Interviewer: The starting design is an antibody Fv against an RNA polymerase sigma factor 70 region 4 type 2 domain-containing protein from Sphingobium phenoxybenzoativorans.

Target: MSRPPHPALTPERLEQALGSIDPTSARVFHLHAVEGHDYGAISRITGLSMQEVERHLAKALAALARALEDPSS

Starting design: VH: EVQLQQSGTVLARPGASVKMSCEASGYSFTRNLIHWLKKRPGQGLEWIGTIVPALGKTSYNQRFKGKAKLTAVTSTSTAYMELSSLTNEDSAVYYCTRDYFSEDVPFYMDYWGQGTTLTVSS VL: DIQMTQTTSSLSASLGDRVTISCRASQDDGAMFTWYQQKPDGTVKLLIYYASNLQSGVPSRFSGSGSGTDYSLTISNLEQEDVANYFCQQRDFFKLTFGGGTKLEIK

A model of the two together, with the target as the first chain:
């Protein structure tokens, strides 16, 4: 009768979404979300500017949002 | 047109809990972030926390951990904040804001709710 | 945590004036400063991002500058519609930090 709910975010869907983006964005996301580094620390670790760090985090977040809205891919 | 419609004024007693809402319209709720901010008279804005509706993921200011709980219901495009164990220090105006993001522009808060006033009195 | 300070809470100026509103961060934030305008009716607009980039649709009489810990917003040729509260903001992804605001009035 009702449509099934959107699939919940699982570790597998997270890994798939992040694996589909460029390696730099995935690395920046890992440094922030898993290792807890702030923009300044990530900038020092990667050699990217803080503005570039922010753009890579935005790319990663956008990929995650797209993955959850399209459960068939 | 993007809108964030917040729930109405709340009068509460110390020790109670309140849950306020922020209903979004005019954009893709799951492609954006919602921040919650506190504004007391004579003070600047204070960040309470952020929810990523697409993930159900929350991030809190340490000062509000245990005080605030953020949730979102994607089917109704509504974000919620529950404040618990209320004291006079919780009396404030609370804003929800949309944080737009894309691969080409920085994050910024482009739309703000009208605010919900909470008054805690004995 | 980074703290943002706007030492001037209220500023009064005349039409046509050039005014400068200052914001100081407790730590060097790599020019991640954003400036917002909050009108008396409560609406908020982004003016400047990354310290000096003018947002599309914002009049060119607004400009931002600064580096290190000291940043400023300049409004040239002040107009009546510029009556507003101006506040700076810095972020580390979701973590947001705000200045206390500077209310601009026309005398």
């Amino acid at each position: 009768m009702s449509r099934p709910p959107h699939p919940a975010l699982t570790p597998e869907r997270l890994e798939q979404a992040l694996g589909s983006i460029d390696p730099t964005s995935a690395r920046v996301f890992h440094l922030h979300a898993v290792e807890g580094h702030d923009y300044g620390a990530i900038s020092r670790i990667t050699g990217l500017s803080m503005q570039e760090v922010e753009r890579h985090l935005a790319k990663a977040l956008a990929a995650l949002a797209r993955a959850l809205e399209d459960p068939s891919s | 047109e993007v809108q964030l419609q917040q729930s109405g004024t709340v009068l509460a007693r110390p020790g109670a809990s309140v849950k306020m809402s922020c209903e979004a319209s005019g954009y893709s709720f799951t492609r954006n972030l919602i921040h919650w901010l506190k504004k007391r008279p004579g003070q600047g804005l204070e960040w309470i926390g952020t929810i990523v509706p697409a993930l159900g993921k929350t991030s809190y200011n340490q000062r509000f951990k245990g005080k605030a709980k953020l949730t979102a219901v994607t089917s109704t495009s509504t974000a919620y904040m529950e404040l618990s164990s209320l004291t006079n220090e919780d009396s404030a105006v609370y804003y929800c804001t949309r944080d737009y993001f894309s691969e080409d522009v920085p994050f910024y808060m482009d739309y703000w709710g009208q605010g919900t006033t909470l008054t805690v009195s004995s | 945590d980074i703290q943002m300070t706007q030492t001037t809470s209220s500023l009064s100026a005349s039409l046509g004036d050039r005014v400068t509103i200052s914001c100081r961060a407790s730590q060097d934030d790599g020019a991640m400063f954003t400036w917002y305008q909050q009108k008396p009716d409560g609406t908020v607009k982004l003016l400047i991002y990354y310290a000096s980039n003018l947002q599309s649709g914002v009049p060119s009489r607004f400009s931002g500058s600064g580096s290190g810990t000291d940043y400023s917003l300049t409004i040239s040729n002040l107009e009546q519609e510029d009556v507003a509260n101006y506040f700076c903001q810095q972020r580390d992804f979701f973590k947001l930090t705000f200045g206390g605001g500077t209310k601009l009035e026309i005398k």

How does it sit?

Designer: Mostly against helices. Binder residues carry HC or LC, for heavy or light chain, and are numbered sequentially along each; unlabelled residues are the target's. HC CDR1 reaches R66 and E69, while CDR2 and CDR3 cover the largely nonpolar stretch from A58 to L68. The LC loops meet H32, Y39 and the region from M50 to L57. All structures and outcomes here are unverified computational predictions, not measurements.

Interviewer: The first round brings HC T30->L, A54->V, S102->T and E103->D. What happens to binding?

Designer: It is predicted to improve, so this becomes the reference, the best design so far. HC L30 trades a hydrogen bond to E69 for packing against L68, and HC V54 reaches L64 as well as A65. HC T102 only grazes the target, while HC D103 keeps the salt bridge to R66 but stops packing against K59. Extra nonpolar contact may explain the gain.

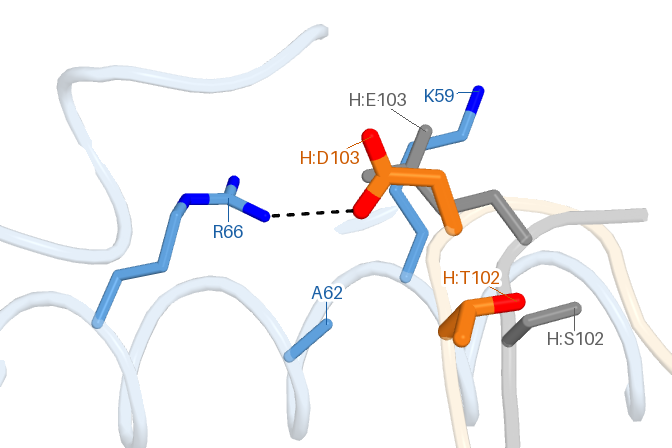
HC E103->D and S102->T near K59, A62 and R66, with old side chains gray, new ones orange and target residues blue. Dashes in these pictures mark polar contacts in a single prediction; the text follows the consensus of the predictions, so the two can differ.

Interviewer: Does HC G56->D with LC D29->I and A31->N gain or lose affinity?

Designer: It gains predicted affinity, and all are carried forward. The contacts hardly explain why: HC 56 has no stable partner before or after, LC 29 still just brushes M50, and LC 31 loses its backbone hydrogen bond to Q51.

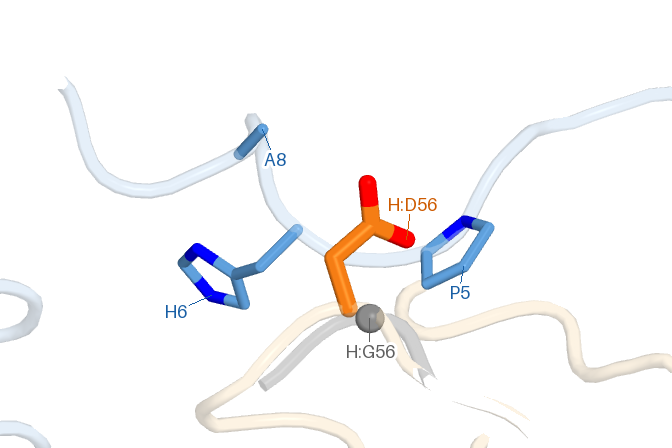
HC G56->D with target P5, H6 and A8.

Interviewer: How do HC V54->N and LC G30->A affect complex formation?

Designer: It is predicted to be strongly disfavoured, so the reference stays. HC V54 lies against L61, L64 and A65; asparagine swaps that packing for a hydrogen bond to the L61 backbone. A polar amide probably suits this greasy patch poorly. However, LC A30, now resting on M50, could contribute, since glycine allows backbone shapes that alanine resists.

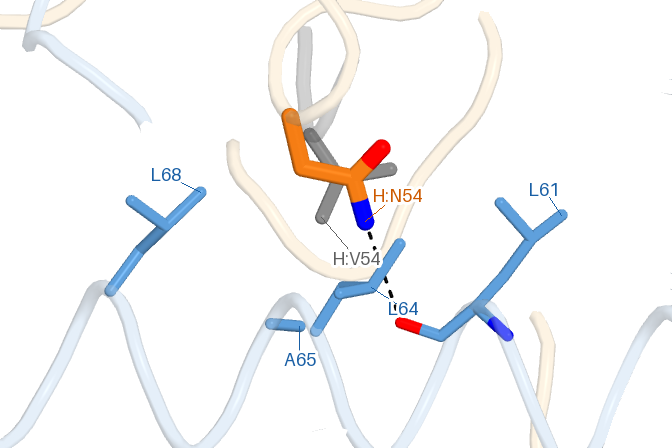
HC V54->N with target L61, L64, A65 and L68.

Interviewer: With HC N32->S and LC F94->A, does it bind more tightly?

Designer: Yes, in the model, and this is the new reference. Neither HC residue 32 holds a lasting contact, and LC 94 loses a faint touch on H32. Neighbouring LC F93 regains packing against L57, but HC CDR1 sheds contacts, so the cause is unclear.

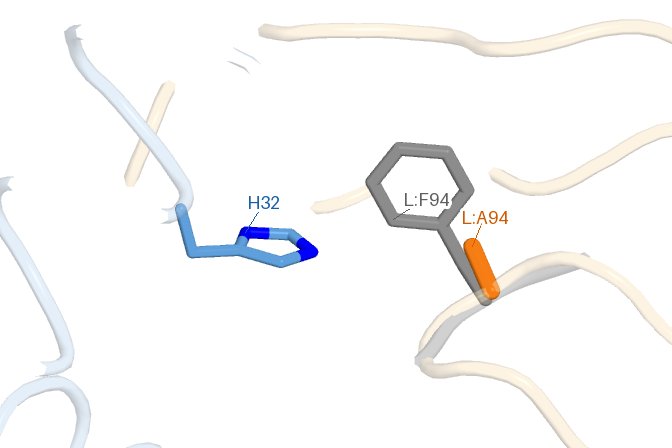
LC F94->A with target H32.

Interviewer: What happens with HC F101->M and F107->Y in CDR3?

Designer: Predicted binding stays about level, and neither is kept. HC M101 holds A58 and L61 but loses A62, while HC Y107 lets go of E54 and A58. Salt bridges to E54 and E69 also disappear. New HC CDR1 packing on A62 and A65 may compensate.

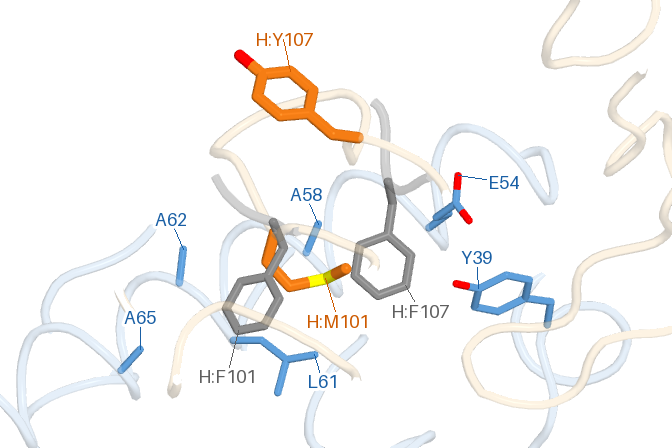
HC F101->M and F107->Y with target Y39, E54, A58, L61, A62 and A65.

Interviewer: Is affinity gained or lost with HC R31->Y, V54->Y and F101->Y plus LC R91->K?

Designer: The model predicts a loss, so the reference stands. HC Y31 replaces the E69 salt bridge with a hydrogen bond and packing. HC Y101 keeps the same partners, and LC K91 still pairs with E54. HC Y54 reaches L68 and hydrogen-bonds to the L61 backbone, but both it and HC L55 stop packing against L61. The large ring may crowd that patch, though nothing isolates it.

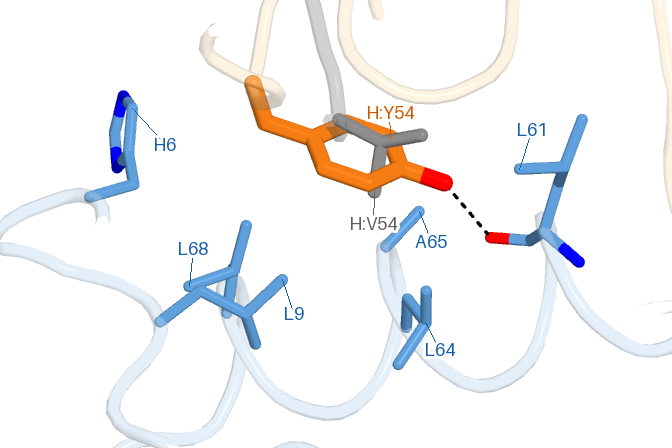
HC V54->Y with target H6, L9, L61, L64, A65 and L68.

Interviewer: What do you expect for the complex from HC R31->M with LC Y50->F, D92->E and F93->Y?

Designer: It is strongly disfavoured in the prediction, and the set is dropped. HC M31 gives up the E69 salt bridge for packing on A62, A65 and R66. LC F50 lacks the hydroxyl that bonded to E54, and LC Y93 loses L57 and L61. LC E92 behaves like the aspartate, still near negatively charged D38. The LC losses plausibly add up.

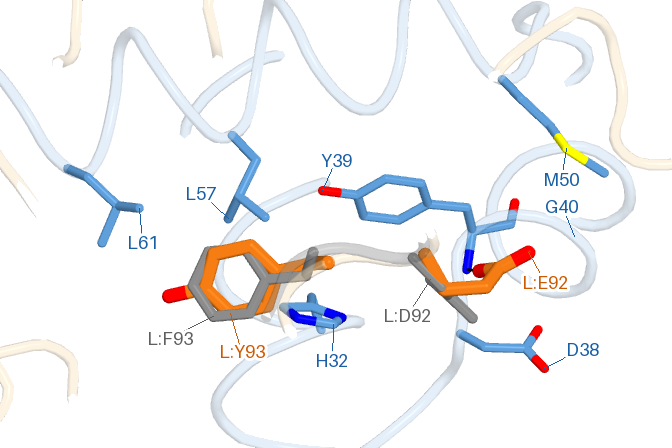
LC F93->Y and D92->E with target H32, D38, Y39, G40, M50, L57 and L61.

Interviewer: Do the reversions HC L30->T and D103->E tighten binding?

Designer: No, computed binding is essentially unchanged, and the reference stays. Threonine also packs against L68, and glutamate keeps the R66 salt bridge while reaching A62. This suggests that the first round's gain owes more to its other mutations.

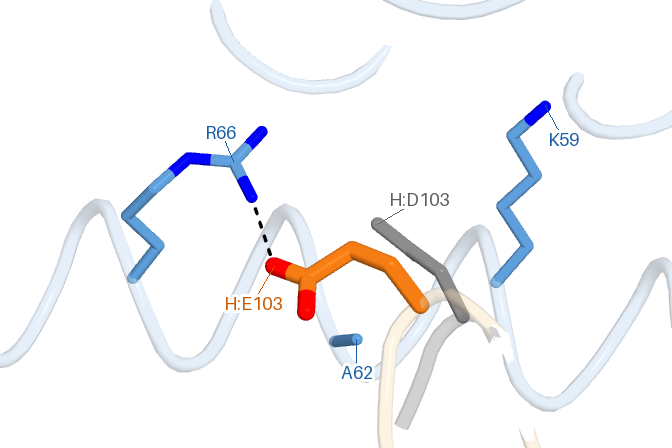
HC D103->E with target K59, A62 and R66.

Interviewer: What happens with HC D104->E and Y108->L plus LC M32->I and R91->K?

Designer: Binding is expected to improve, making this the reference. Both HC positions lack stable contacts before and after. LC I32 keeps M50, Q51 and E54 but releases Y39, and LC K91 only skims E54, losing the salt bridge. HC F107 now reaches L57, so better seating of that ring is one possible explanation.

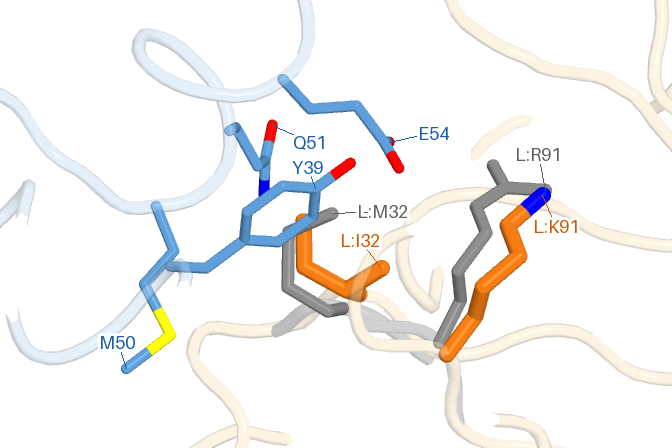
LC M32->I and R91->K with target Y39, M50, Q51 and E54.

Interviewer: Does affinity rise or fall with HC S28->G and V105->I plus LC I29->L and N31->D?

Designer: Neither; predicted affinity is about conserved, and none is adopted. HC G28 loses serine's hydrogen bond to E69, apparently at little cost. The others remain at the fringe: HC 105 by A58, LC 29 by M50 and LC 31 by Q51.

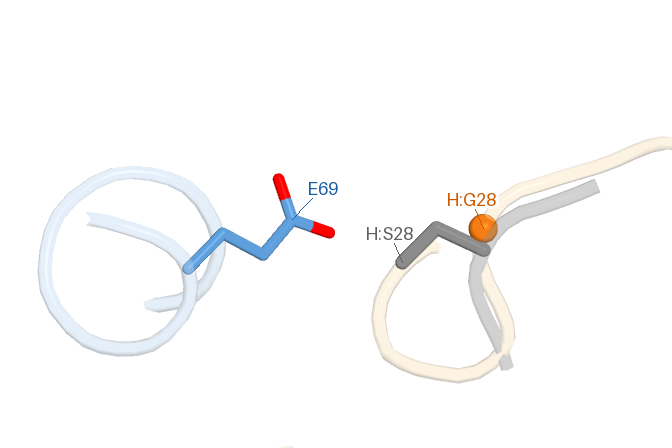
HC S28->G with target E69.

Interviewer: How does complex formation respond to HC D103->S and LC I29->Q?

Designer: It is predicted to be largely unaffected, so the reference holds. HC S103 gives up the R66 salt bridge, while LC Q29 settles more closely against M50. Either these offset each other or the bridge is worth little, as is common where water competes for charges.

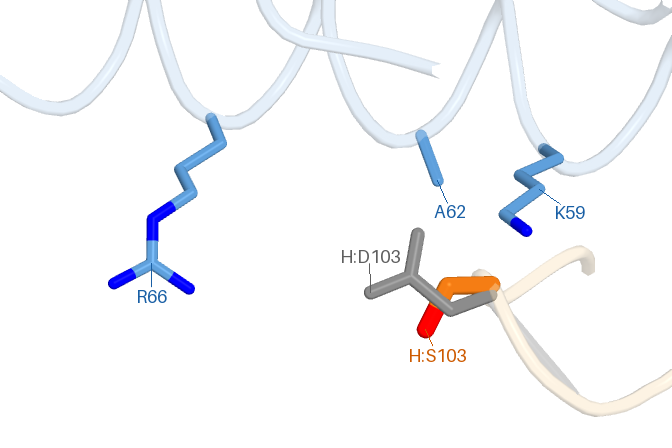
HC D103->S with target K59, A62 and R66.

Interviewer: Is binding tighter with HC D103->W and F107->A?

Designer: No, modelled binding is weaker, and both are discarded. Tryptophan exchanges the salt bridge for packing on I21, K59, A63 and R66. Alanine abandons the ring's packing on E54, L57, A58 and L61. That gap is a likely cause, although the earlier variant with HC Y107 lost contact without a net penalty.

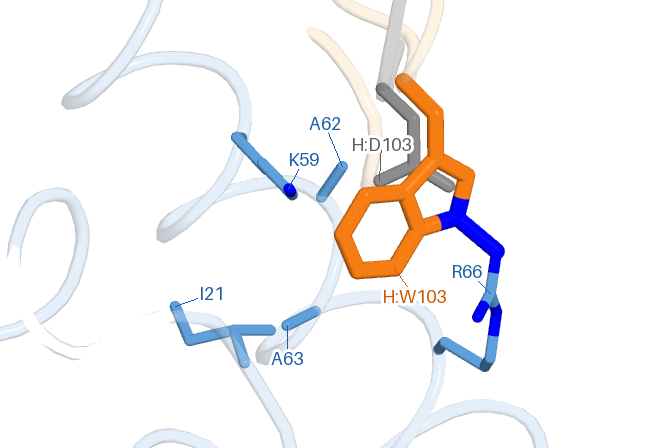
HC D103->W with target I21, K59, A62, A63 and R66.

Interviewer: What happens with HC S28->G plus LC K91->Y and F93->Y?

Designer: Predicted binding deteriorates, leaving the reference in place. HC G28 again loses its E69 hydrogen bond, a change tolerated earlier. LC Y91 adds packing on Y39 and E54, and LC Y93 keeps phenylalanine's partners. Contacts don't explain the decline, though accommodating a hydroxyl near L57 and L61 could be costly.

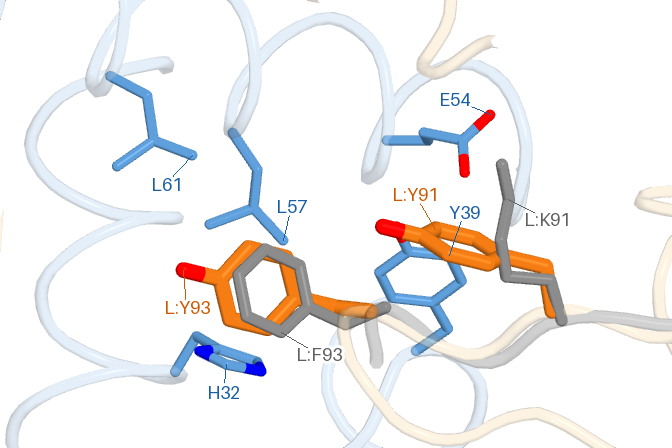
LC F93->Y and K91->Y with target H32, Y39, E54, L57 and L61.

Interviewer: Does HC R31->Y with LC N31->D gain or lose affinity?

Designer: Neither, by prediction, so the reference stays. Arginine pairs with E69 but sits near positively charged R66. Tyrosine removes both effects, hydrogen-bonding to E69 and spreading onto A62, seemingly an even trade. LC 31 still only brushes Q51.

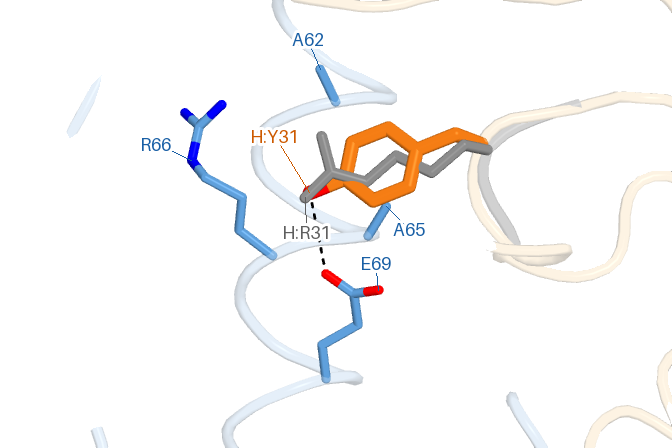
HC R31->Y with target A62, A65, R66 and E69.

Interviewer: What do HC L30->F and R31->E do to complex formation?

Designer: The model leaves it about unchanged, and they are not kept. HC F30 adds A65 to leucine's contacts with H6 and L68. HC E31 loses both the E69 bridge and the R66 repulsion, and scarcely meets A65. This edge appears tolerant.

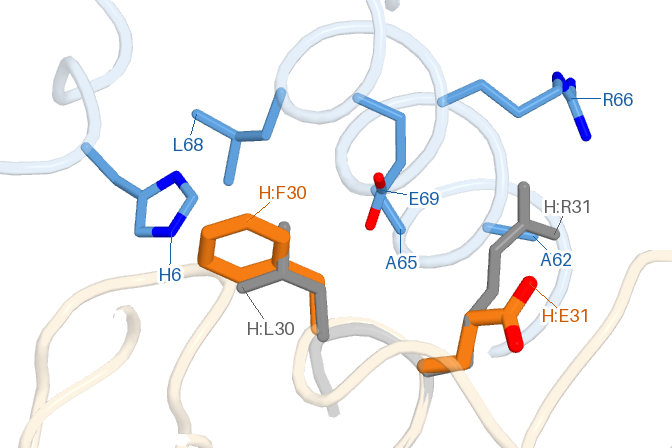
HC L30->F and R31->E with target H6, A62, A65, R66, L68 and E69.

Interviewer: Which design is best overall?

Designer: The reference from round nine, combining the mutations of rounds one, two, four and nine. It is predicted to bind far better than the start, with a confidently modelled interface.

Final design: VH: EVQLQQSGTVLARPGASVKMSCEASGYSFLRSLIHWLKKRPGQGLEWIGTIVPVLDKTSYNQRFKGKAKLTAVTSTSTAYMELSSLTNEDSAVYYCTRDYFTDEVPFLMDYWGQGTTLTVSS VL: DIQMTQTTSSLSASLGDRVTISCRASQDIGNIFTWYQQKPDGTVKLLIYYASNLQSGVPSRFSGSGSGTDYSLTISNLEQEDVANYFCQQKDFAKLTFGGGTKLEIK

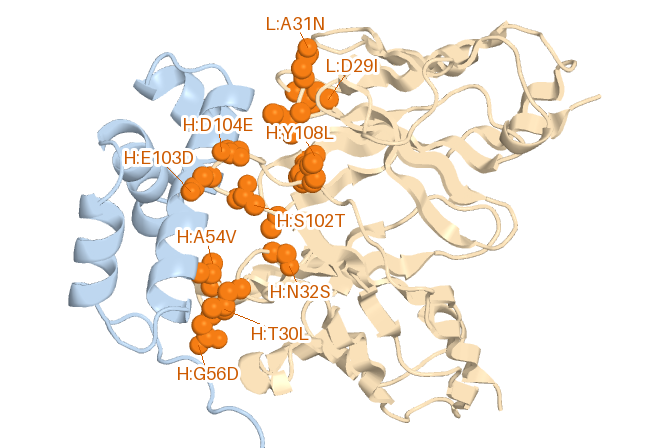
The whole final complex, with the target pale blue, the binder pale orange and side chains that differ from the start as orange spheres.

Interviewer: What does this target want from a binder?

Designer: The predictions favour nonpolar cover from L57 to A65: compact valine at HC 54, leucine at HC 55, and phenylalanine at HC 101, HC 107 and LC 93, though the methionine and tyrosine pair at HC 101 and 107 is tolerated. Around Q51 and E54, the best design uses LC I32 for packing and LC Y50 for a hydrogen bond. Salt bridges from HC 31 and HC 103 look replaceable.

The predictions argue against asparagine or tyrosine at HC 54, tyrosine at LC 93, alanine at HC 107 and removing the LC Y50 hydroxyl. Each appears only alongside other mutations, so these warnings remain inferences.